# Nanobody design against Suhomyces MAT homeobox alpha 2

The target is the MAT homeobox alpha 2 protein of the yeast Suhomyces, or possibly one domain of it.

Target sequence: MTNLLEFLNYTESNLKISSEKAKTYPNIDWEEIRLQIEGVFENLENYLFNKVLLDEEENQTLQQILSLVALIKYVCEERLHQIQAYKVSVDEFNFDFKNPKGNRFSNEQVQIMAEWYNVNIEHPYLNTSSMEDLRIRTGLTRVQVRDWMSYKRRKQKSKFISNELESYFTNN

The site comprises two helical stretches, Glu38 to Phe49 and Asn59 to Leu66, the loop between them, and the target's C-terminal end. The binder is a nanobody, and both chains are numbered sequentially, without an antibody numbering scheme.

Starting binder: EVQLVESGGGLVQAGGSLRLSCVASGIELSILLMAWYRQPPGNERDWVATILWRGTKYADSVKGRFTVSRDNAKNTLYLQMNSLEPEDTATYYCWDRLKQIWGQGTLVTVSS

Predicted complex (target, then binder):
Amino acid sequence: MTNLLEFLNYTESNLKISSEKAKTYPNIDWEEIRLQIEGVFENLENYLFNKVLLDEEENQTLQQILSLVALIKYVCEERLHQIQAYKVSVDEFNFDFKNPKGNRFSNEQVQIMAEWYNVNIEHPYLNTSSMEDLRIRTGLTRVQVRDWMSYKRRKQKSKFISNELESYFTNN
Amino acid sequence: EVQLVESGGGLVQAGGSLRLSCVASGIELSILLMAWYRQPPGNERDWVATILWRGTKYADSVKGRFTVSRDNAKNTLYLQMNSLEPEDTATYYCWDRLKQIWGQGTLVTVSS
Repeated sequence: MTNLLEFLNYTESNLKISSEKAKTYPNIDWEEIRLQIEGVFENLENYLFNKVLLDEEENQTLQQILSLVALIKYVCEERLHQIQAYKVSVDEFNFDFKNPKGNRFSNEQVQIMAEWYNVNIEHPYLNTSSMEDLRIRTGLTRVQVRDWMSYKRRKQKSKFISNELESYFTNN
Repeated sequence: EVQLVESGGGLVQAGGSLRLSCVASGIELSILLMAWYRQPPGNERDWVATILWRGTKYADSVKGRFTVSRDNAKNTLYLQMNSLEPEDTATYYCWDRLKQIWGQGTLVTVSS
């Protein structure tokens, strides 16, 4: 790594790209973004642990980096809220008369899927056998089971990443 | 107003111990890159220690003798100084690198 300002400018540019991906890509790899941000803070610590003064440009770029991390956290939280709103909207499409469509499900159906998710928390991905088992036990369509699992995974990943990003900012 | 205030300095004999405190008011202390610096009389500020994500890094001159800790409930950073020597005589400052805020300093004098 060359000098501090070059490192800061490079970091800012990469985080701008990541923030745009977070805003625009429907299935962004949040783990990749989390690891990128972890590396950013590790490198900042290595450059800054004994540095007393930053010139104006270095300080300004550092503040932009912190703002971009905050923006990525905000986008992650917004996407979590959108996932929640989608679930509510789909639940309102469910018919009372034994037609389980969308994500609005009975307490029993949700419990069956949640128990499977928790048992399989290390790798919560459906295969042909688990999909058929859940479909039969819940009475839901393959699309409904798949969508619920995808929603659950995205919600959990977004929550974890949001919590990780918060740890870089003191609660004021 | 937002400020950092150090305390706990004073006169101590060589071989003695002191614990310095840095209390933040108006803000919470940053979790990362809080640091201690010291300024010997007539000299520039020297780096002492910095809190990093995976532990605290110390200047070679204080390793094994000084320990940084924090109490988040009291919004306070501590510097425990043991086995003090006359060369440790300085005004000690806490520094919040991310917020760019210095404390006012507390004087430590180590006599022979």

Structures and outcomes alike are computed rather than measured, with each effect judged by comparing predicted interfaces. In each round, a script makes one swap in the running best, which at first is the starting binder.

## Round 1: threonine 50 to glycine

The binder's Thr50, in CDR2, rests against the target's Phe49. Swapping it for glycine likely makes a looser binder than the running best. The model cannot place the variant with confidence. Glycine has no side chain, so it may leave a gap beside the aromatic ring and make the backbone more flexible.

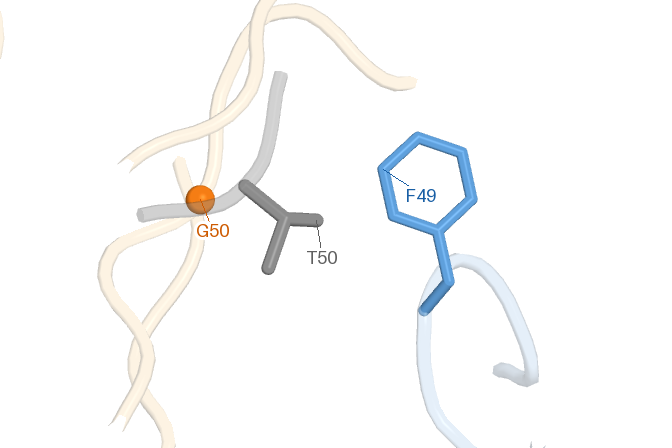
Threonine 50 to glycine beside Phe49, with the old side chain in gray, the new in orange and target residues in blue. In every panel, a dashed line is a polar contact in that particular model; a bond that most other predictions lack is treated as absent in the text.

## Round 2: leucine 33 to tyrosine

Leu33, in CDR1, lies against the target's Glu45 and Leu48. It would seem that tyrosine leaves predicted affinity lower. No reliable pose emerges, perhaps because a long, rigid ring fits poorly where leucine meets the helix.

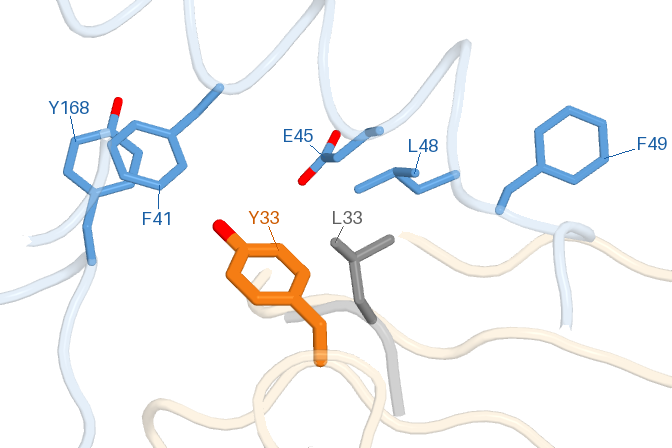
Leucine 33 to tyrosine, overlaid on the earlier pose, near the target's Phe41, Glu45, Leu48, Phe49 and Tyr168.

## Round 3: arginine 54 to isoleucine

Arg54, in CDR2, forms salt bridges with the target's Glu38 and Glu42. In the isoleucine variant, predicted recognition of the target is poorer. Its placement is uncertain. Isoleucine cannot pair with either carboxylate, which suggests that positive charge matters beside this acidic patch.

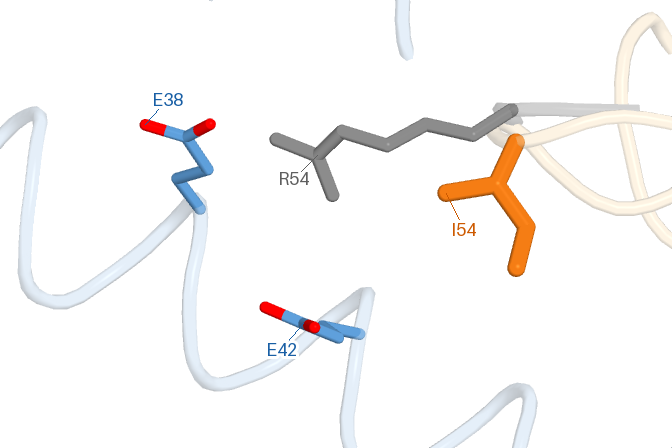
Arginine 54 to isoleucine, overlaid on the earlier pose, with the target's Glu38 and Glu42.

## Round 4: tryptophan 53 to arginine

Trp53, in CDR2, hydrogen-bonds through its backbone to the target's Glu45. With arginine here, the binder likely ranks alongside the running best, and the swap is not kept.

Arg53 retains that bond, packs against Glu45 and forms a salt bridge with the target's Glu42. The binder's Arg54 loses its own bridge to Glu42, so one charge pair may simply replace another.

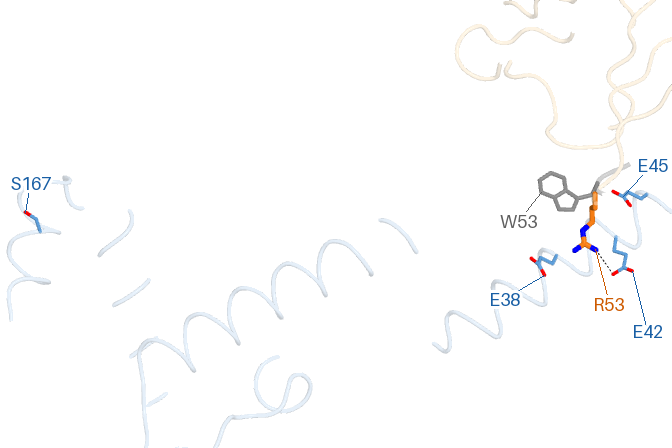
Tryptophan 53 to arginine among the target's Glu38, Glu42, Glu45 and Ser167.

## Round 5: lysine 57 to valine

Lys57, in CDR2, leans on the target's Phe49. Predicted affinity for the valine variant goes down. The model finds no convincing pose. Lysine's long hydrocarbon stem can lie along an aromatic ring, and valine, although hydrophobic, may be too short to reach it.

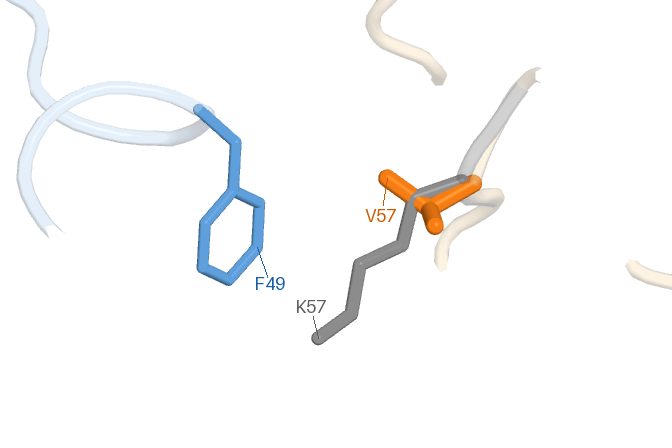
Lysine 57 to valine, overlaid on the earlier pose, beside the target's Phe49.

## Round 6: leucine 33 to alanine

The binder's Leu33 still contacts the target's Glu45 and Leu48. Swapping it for alanine likely gives a looser binder than the running best. Its position on the target is unresolved. Since both a larger and a smaller residue fare worse, this spot seems to suit a hydrophobic side chain of about leucine's size.

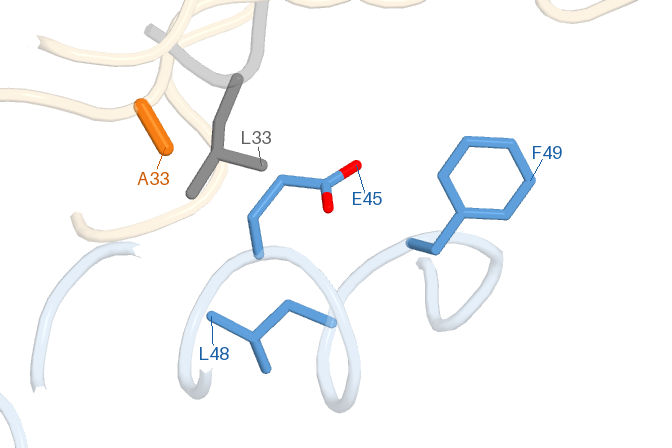
Leucine 33 to alanine near the target's Glu45, Leu48 and Phe49.

## Round 7: serine 30 to aspartate

Ser30, in CDR1, has no consistent contact with the target. It would seem that aspartate leaves predicted affinity where it was, so serine stays.

Asp30 makes no lasting contact either. Elsewhere, the binder's Trp95 and Gln100 gain hydrogen bonds to the backbone of the target's Val52 and Leu54, respectively, and the binder's Leu98 meets the target's Gln63. The binder's Leu33 and Trp53 lose contacts with the target's Glu45, so gains and losses may cancel.

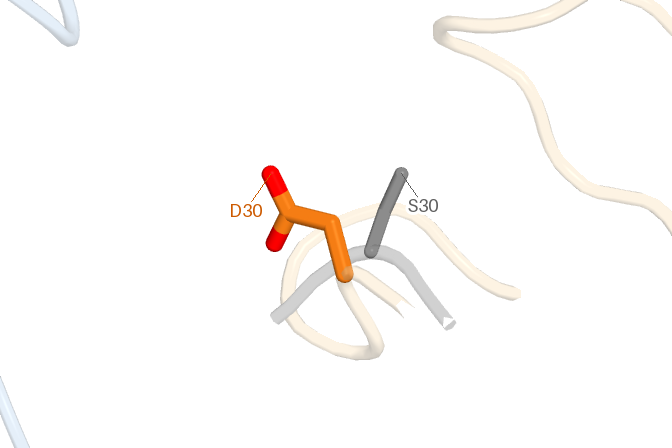
Serine 30 to aspartate, with the old binder overlaid on the new pose and no target residue close enough to draw.

## Round 8: arginine 97 to valine

Arg97, in CDR3, only grazes the target's Leu48, Lys51 and Val52. In the valine variant, predicted recognition is better, and it becomes the running best.

Val97 packs against Leu48, and the binder's Gln100 gains a hydrogen bond to the backbone of Val52. A compact nonpolar residue probably suits these hydrophobic neighbors better than a long, charged one. Removing a positive charge near Lys51 may also help.

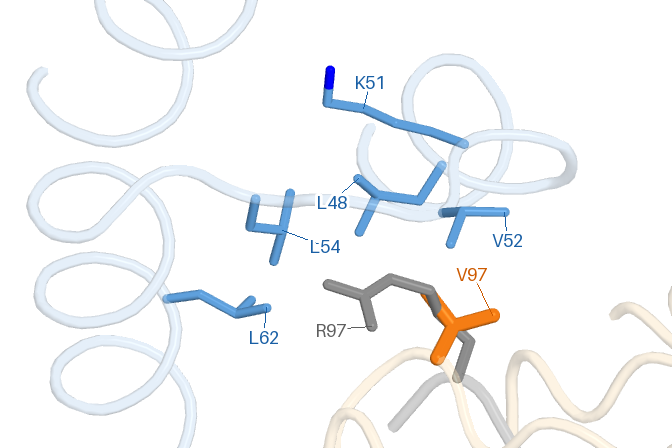
Arginine 97 to valine among the target's Leu48, Lys51, Val52, Leu54 and Leu62.

## Round 9: leucine 52 to asparagine

Leu52, in CDR2, sits against the target's Glu45. With asparagine, the binder likely ranks far below the running best. No dependable pose is found. The two residues are similar in size, so the likely problem is a polar amide where leucine offers a nonpolar surface to the glutamate's stem.

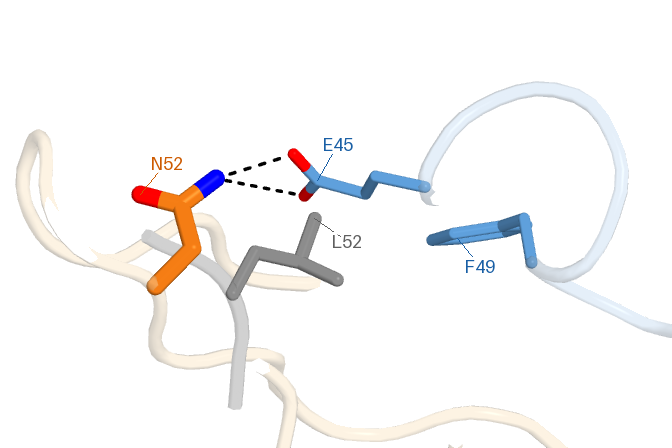
Leucine 52 to asparagine beside the target's Glu45 and Phe49.

## Round 10: glutamate 28 to glutamine

Glu28, in CDR1, brushes the target's Thr170 and Asn171. Predicted affinity for the glutamine variant stays about the same, and glutamate is retained. Gln28 only skims Asn171, while the binder's Gln100 loses its bond to the target's Val52. Charge seems to matter little at this edge of the interface.

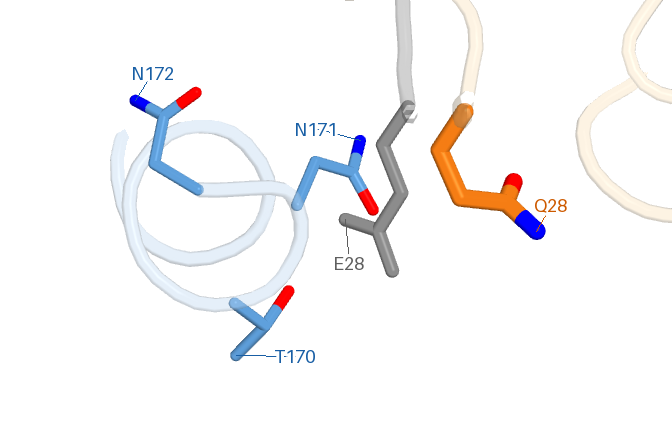
Glutamate 28 to glutamine near the target's Thr170, Asn171 and Asn172.

## Round 11: threonine 50 to leucine

In the running best, Thr50 both packs against the target's Phe49 and hydrogen-bonds to its backbone. Leucine likely makes a much looser binder. The model cannot settle on a pose. Neither leucine nor glycine has threonine's hydroxyl, and leucine may also crowd the ring, so the position appears to need a small side chain that can hydrogen-bond.

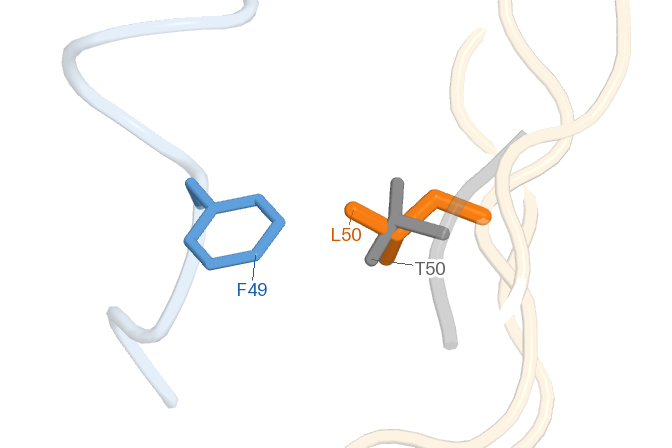
Threonine 50 to leucine next to the target's Phe49.

## Round 12: leucine 98 to methionine

Leu98, in CDR3, packs against the target's Leu62 and Leu66, and its backbone hydrogen-bonds to the target's Gln63. It would seem that methionine leaves predicted affinity higher, and this variant takes over as the running best.

The pose shifts. Met98 lies against Leu62 and Gln63, with its backbone now bonded to the target's Asn59. The binder's Leu52 gains the target's Phe49, and its Trp53 gains Phe41 and Leu44. Meanwhile, the binder's Leu32, Leu33 and Val97 lose their packing with the target's Tyr168, Glu45 and Leu48, respectively. Methionine's flexible chain may let the whole binder seat better, so the benefit need not be local.

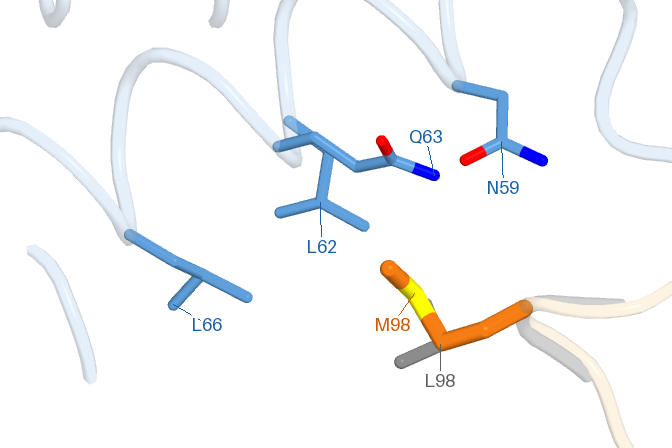
Leucine 98 to methionine, with the old binder overlaid on the new pose, beside the target's Asn59, Leu62, Gln63 and Leu66.

## Round 13: tryptophan 53 to aspartate

Trp53 now nestles among the target's Phe41, Leu44, Glu45, Leu48, Leu66 and Tyr168, with its backbone still bonded to Glu45. In the aspartate variant, predicted recognition is far poorer.

No credible pose results. Aspartate probably fills little of this largely hydrophobic pocket and is repelled by Glu45. Arginine, tolerated before the pose shifted, is long and positive, so it may avoid both problems.

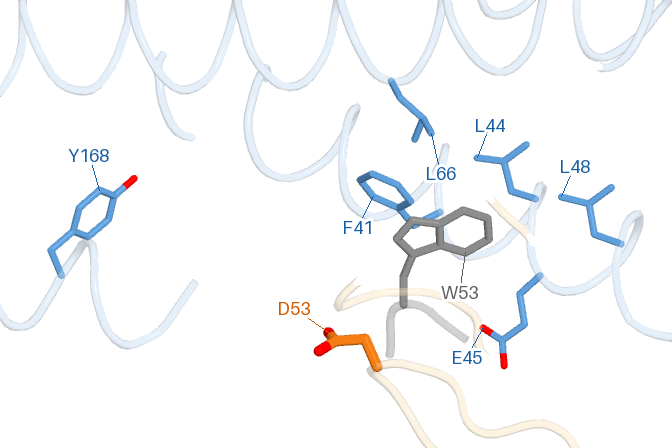
Tryptophan 53 to aspartate among the target's Phe41, Leu44, Glu45, Leu48, Leu66 and Tyr168.

## Round 14: serine 30 to threonine

The binder's Ser30 still makes no regular contact with the target. With threonine, the binder likely ranks above the running best, and the swap is carried forward. Thr30 has no stable contact either, so contacts do not explain the gain. Its branched side chain might steady CDR1 in a way that serine and aspartate do not.

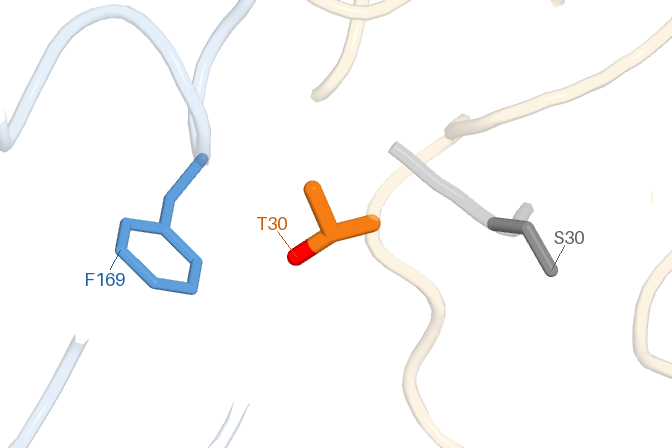
Serine 30 to threonine, with the old binder overlaid on the new pose, near the target's Phe169.

## Round 15: isoleucine 31 to leucine

Ile31, in CDR1, has only a glancing contact with the target's Asn171. Predicted affinity for the leucine variant is essentially unchanged, so isoleucine stays. Leu31 has no persistent contact, although the binder's Arg54 gains a salt bridge with the target's Glu45. This peripheral position seems indifferent to the choice of isomer.

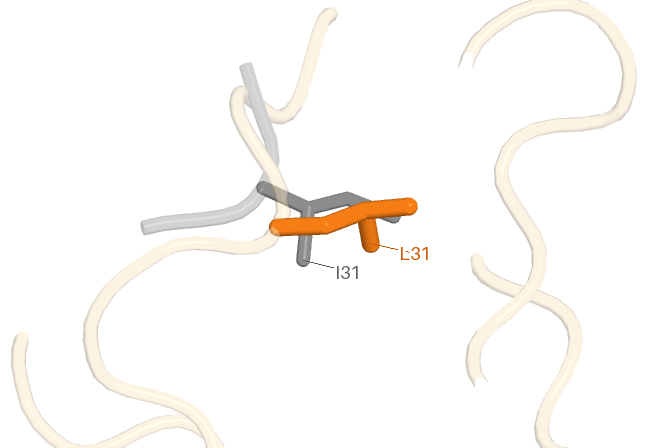
Isoleucine 31 to leucine, with no target residue close enough to draw.

## Round 16: glycine 55 to leucine

Gly55, in CDR2, lies just within reach of the target's Glu45. Leucine likely makes a far looser binder than the running best. The variant has no well-defined pose. Glycine permits backbone angles that strain other residues, so leucine may distort the turn carrying the binder's Trp53 and Arg54, or simply lack room.

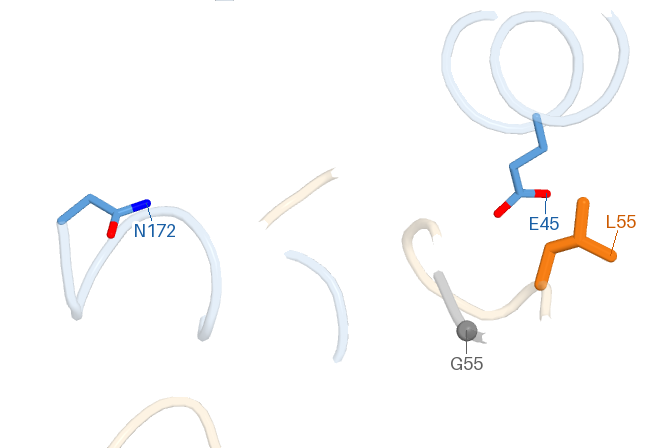
Glycine 55 to leucine near the target's Glu45 and Asn172.

## Round 17: glutamine 100 to asparagine

Gln100, in CDR3, hydrogen-bonds to the backbone of the target's Val52 and Leu54 and packs against its Leu53 and Leu54. It would seem that asparagine leaves predicted affinity much lower. The model cannot position this variant reliably. Asparagine has the same amide on a chain one carbon shorter, which may leave the loop out of reach.

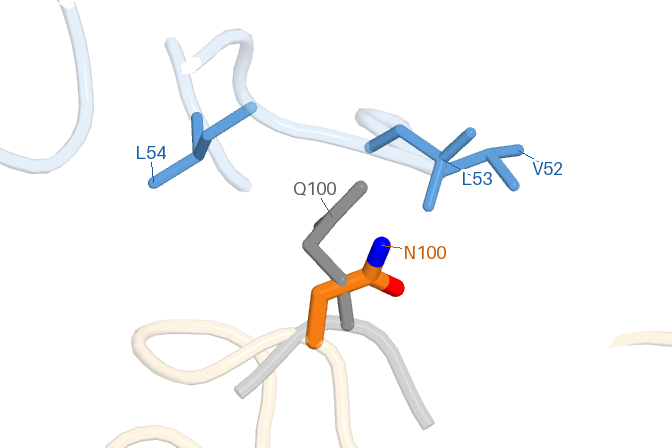
Glutamine 100 to asparagine beside the target's Val52, Leu53 and Leu54.

## Round 18: tryptophan 53 to aspartate

This swap is repeated on the binder carrying Thr30, where Trp53 contacts the same target residues as in round 13. Predicted recognition is again far poorer. The pose is once more indeterminate, consistent with a short, acidic side chain being ill suited to a hydrophobic pocket edged by glutamate.

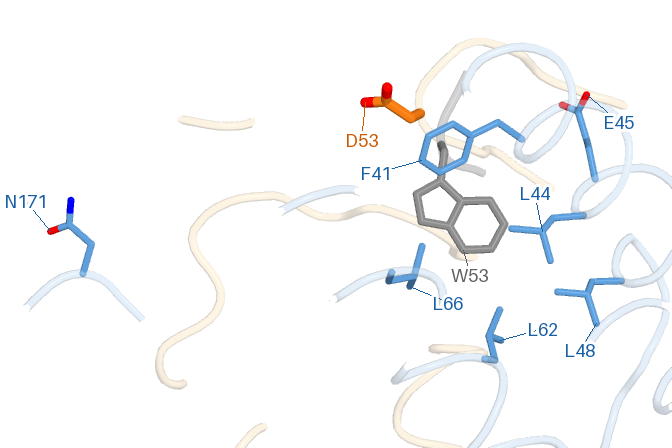
Tryptophan 53 to aspartate near the target's Phe41, Leu44, Glu45, Leu48, Leu62, Leu66 and Asn171.

## The resulting design

The overall best carries arginine 97 to valine, leucine 98 to methionine and serine 30 to threonine. It is predicted to bind far better than the starting binder, although confidence in its modelled interface is only moderate.

Final binder: EVQLVESGGGLVQAGGSLRLSCVASGIELTILLMAWYRQPPGNERDWVATILWRGTKYADSVKGRFTVSRDNAKNTLYLQMNSLEPEDTATYYCWDVMKQIWGQGTLVTVSS

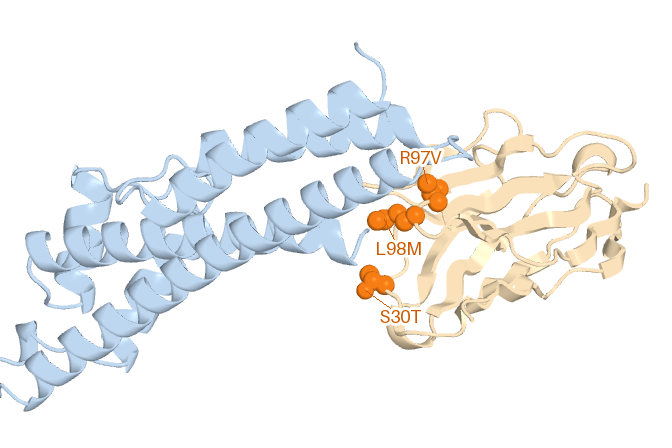
The final complex, with the target in pale blue, the binder in pale orange and the side chains that differ from the start as orange spheres.

## What this target wants from a binder

Along the target's first helical stretch, the predictions favor a large side chain at binder position 53, with tryptophan filling the pocket around Phe41, Leu44 and Leu48. They also favor a positive residue at 54, facing the target's Glu38, and a flexible glycine at 55. The target's Phe49 is best met by the binder's small, hydrogen-bonding Thr50, nonpolar Leu52 and long Lys57. Leucine is the preferred size at binder position 33.

In CDR3, the predictions favor a compact nonpolar residue at 97, methionine at 98 against the target's Leu62 and Gln63, and glutamine at 100 to reach the target's loop backbone. The binder's Tyr37, Trp47 and Trp95 also contact the region from the target's Phe49 to Val52, and its Leu32 and Arg70 meet the C-terminal end, but these positions are untested. Binder positions 28 and 31 tolerate conservative swaps, and threonine is favored at 30 for reasons that remain unclear.

The predictions argue against a short acidic residue at binder position 53, a polar amide at 52, losing the charge at 54, bulk at 55, removing the hydroxyl at 50, and shortening the side chain at 57 or 100.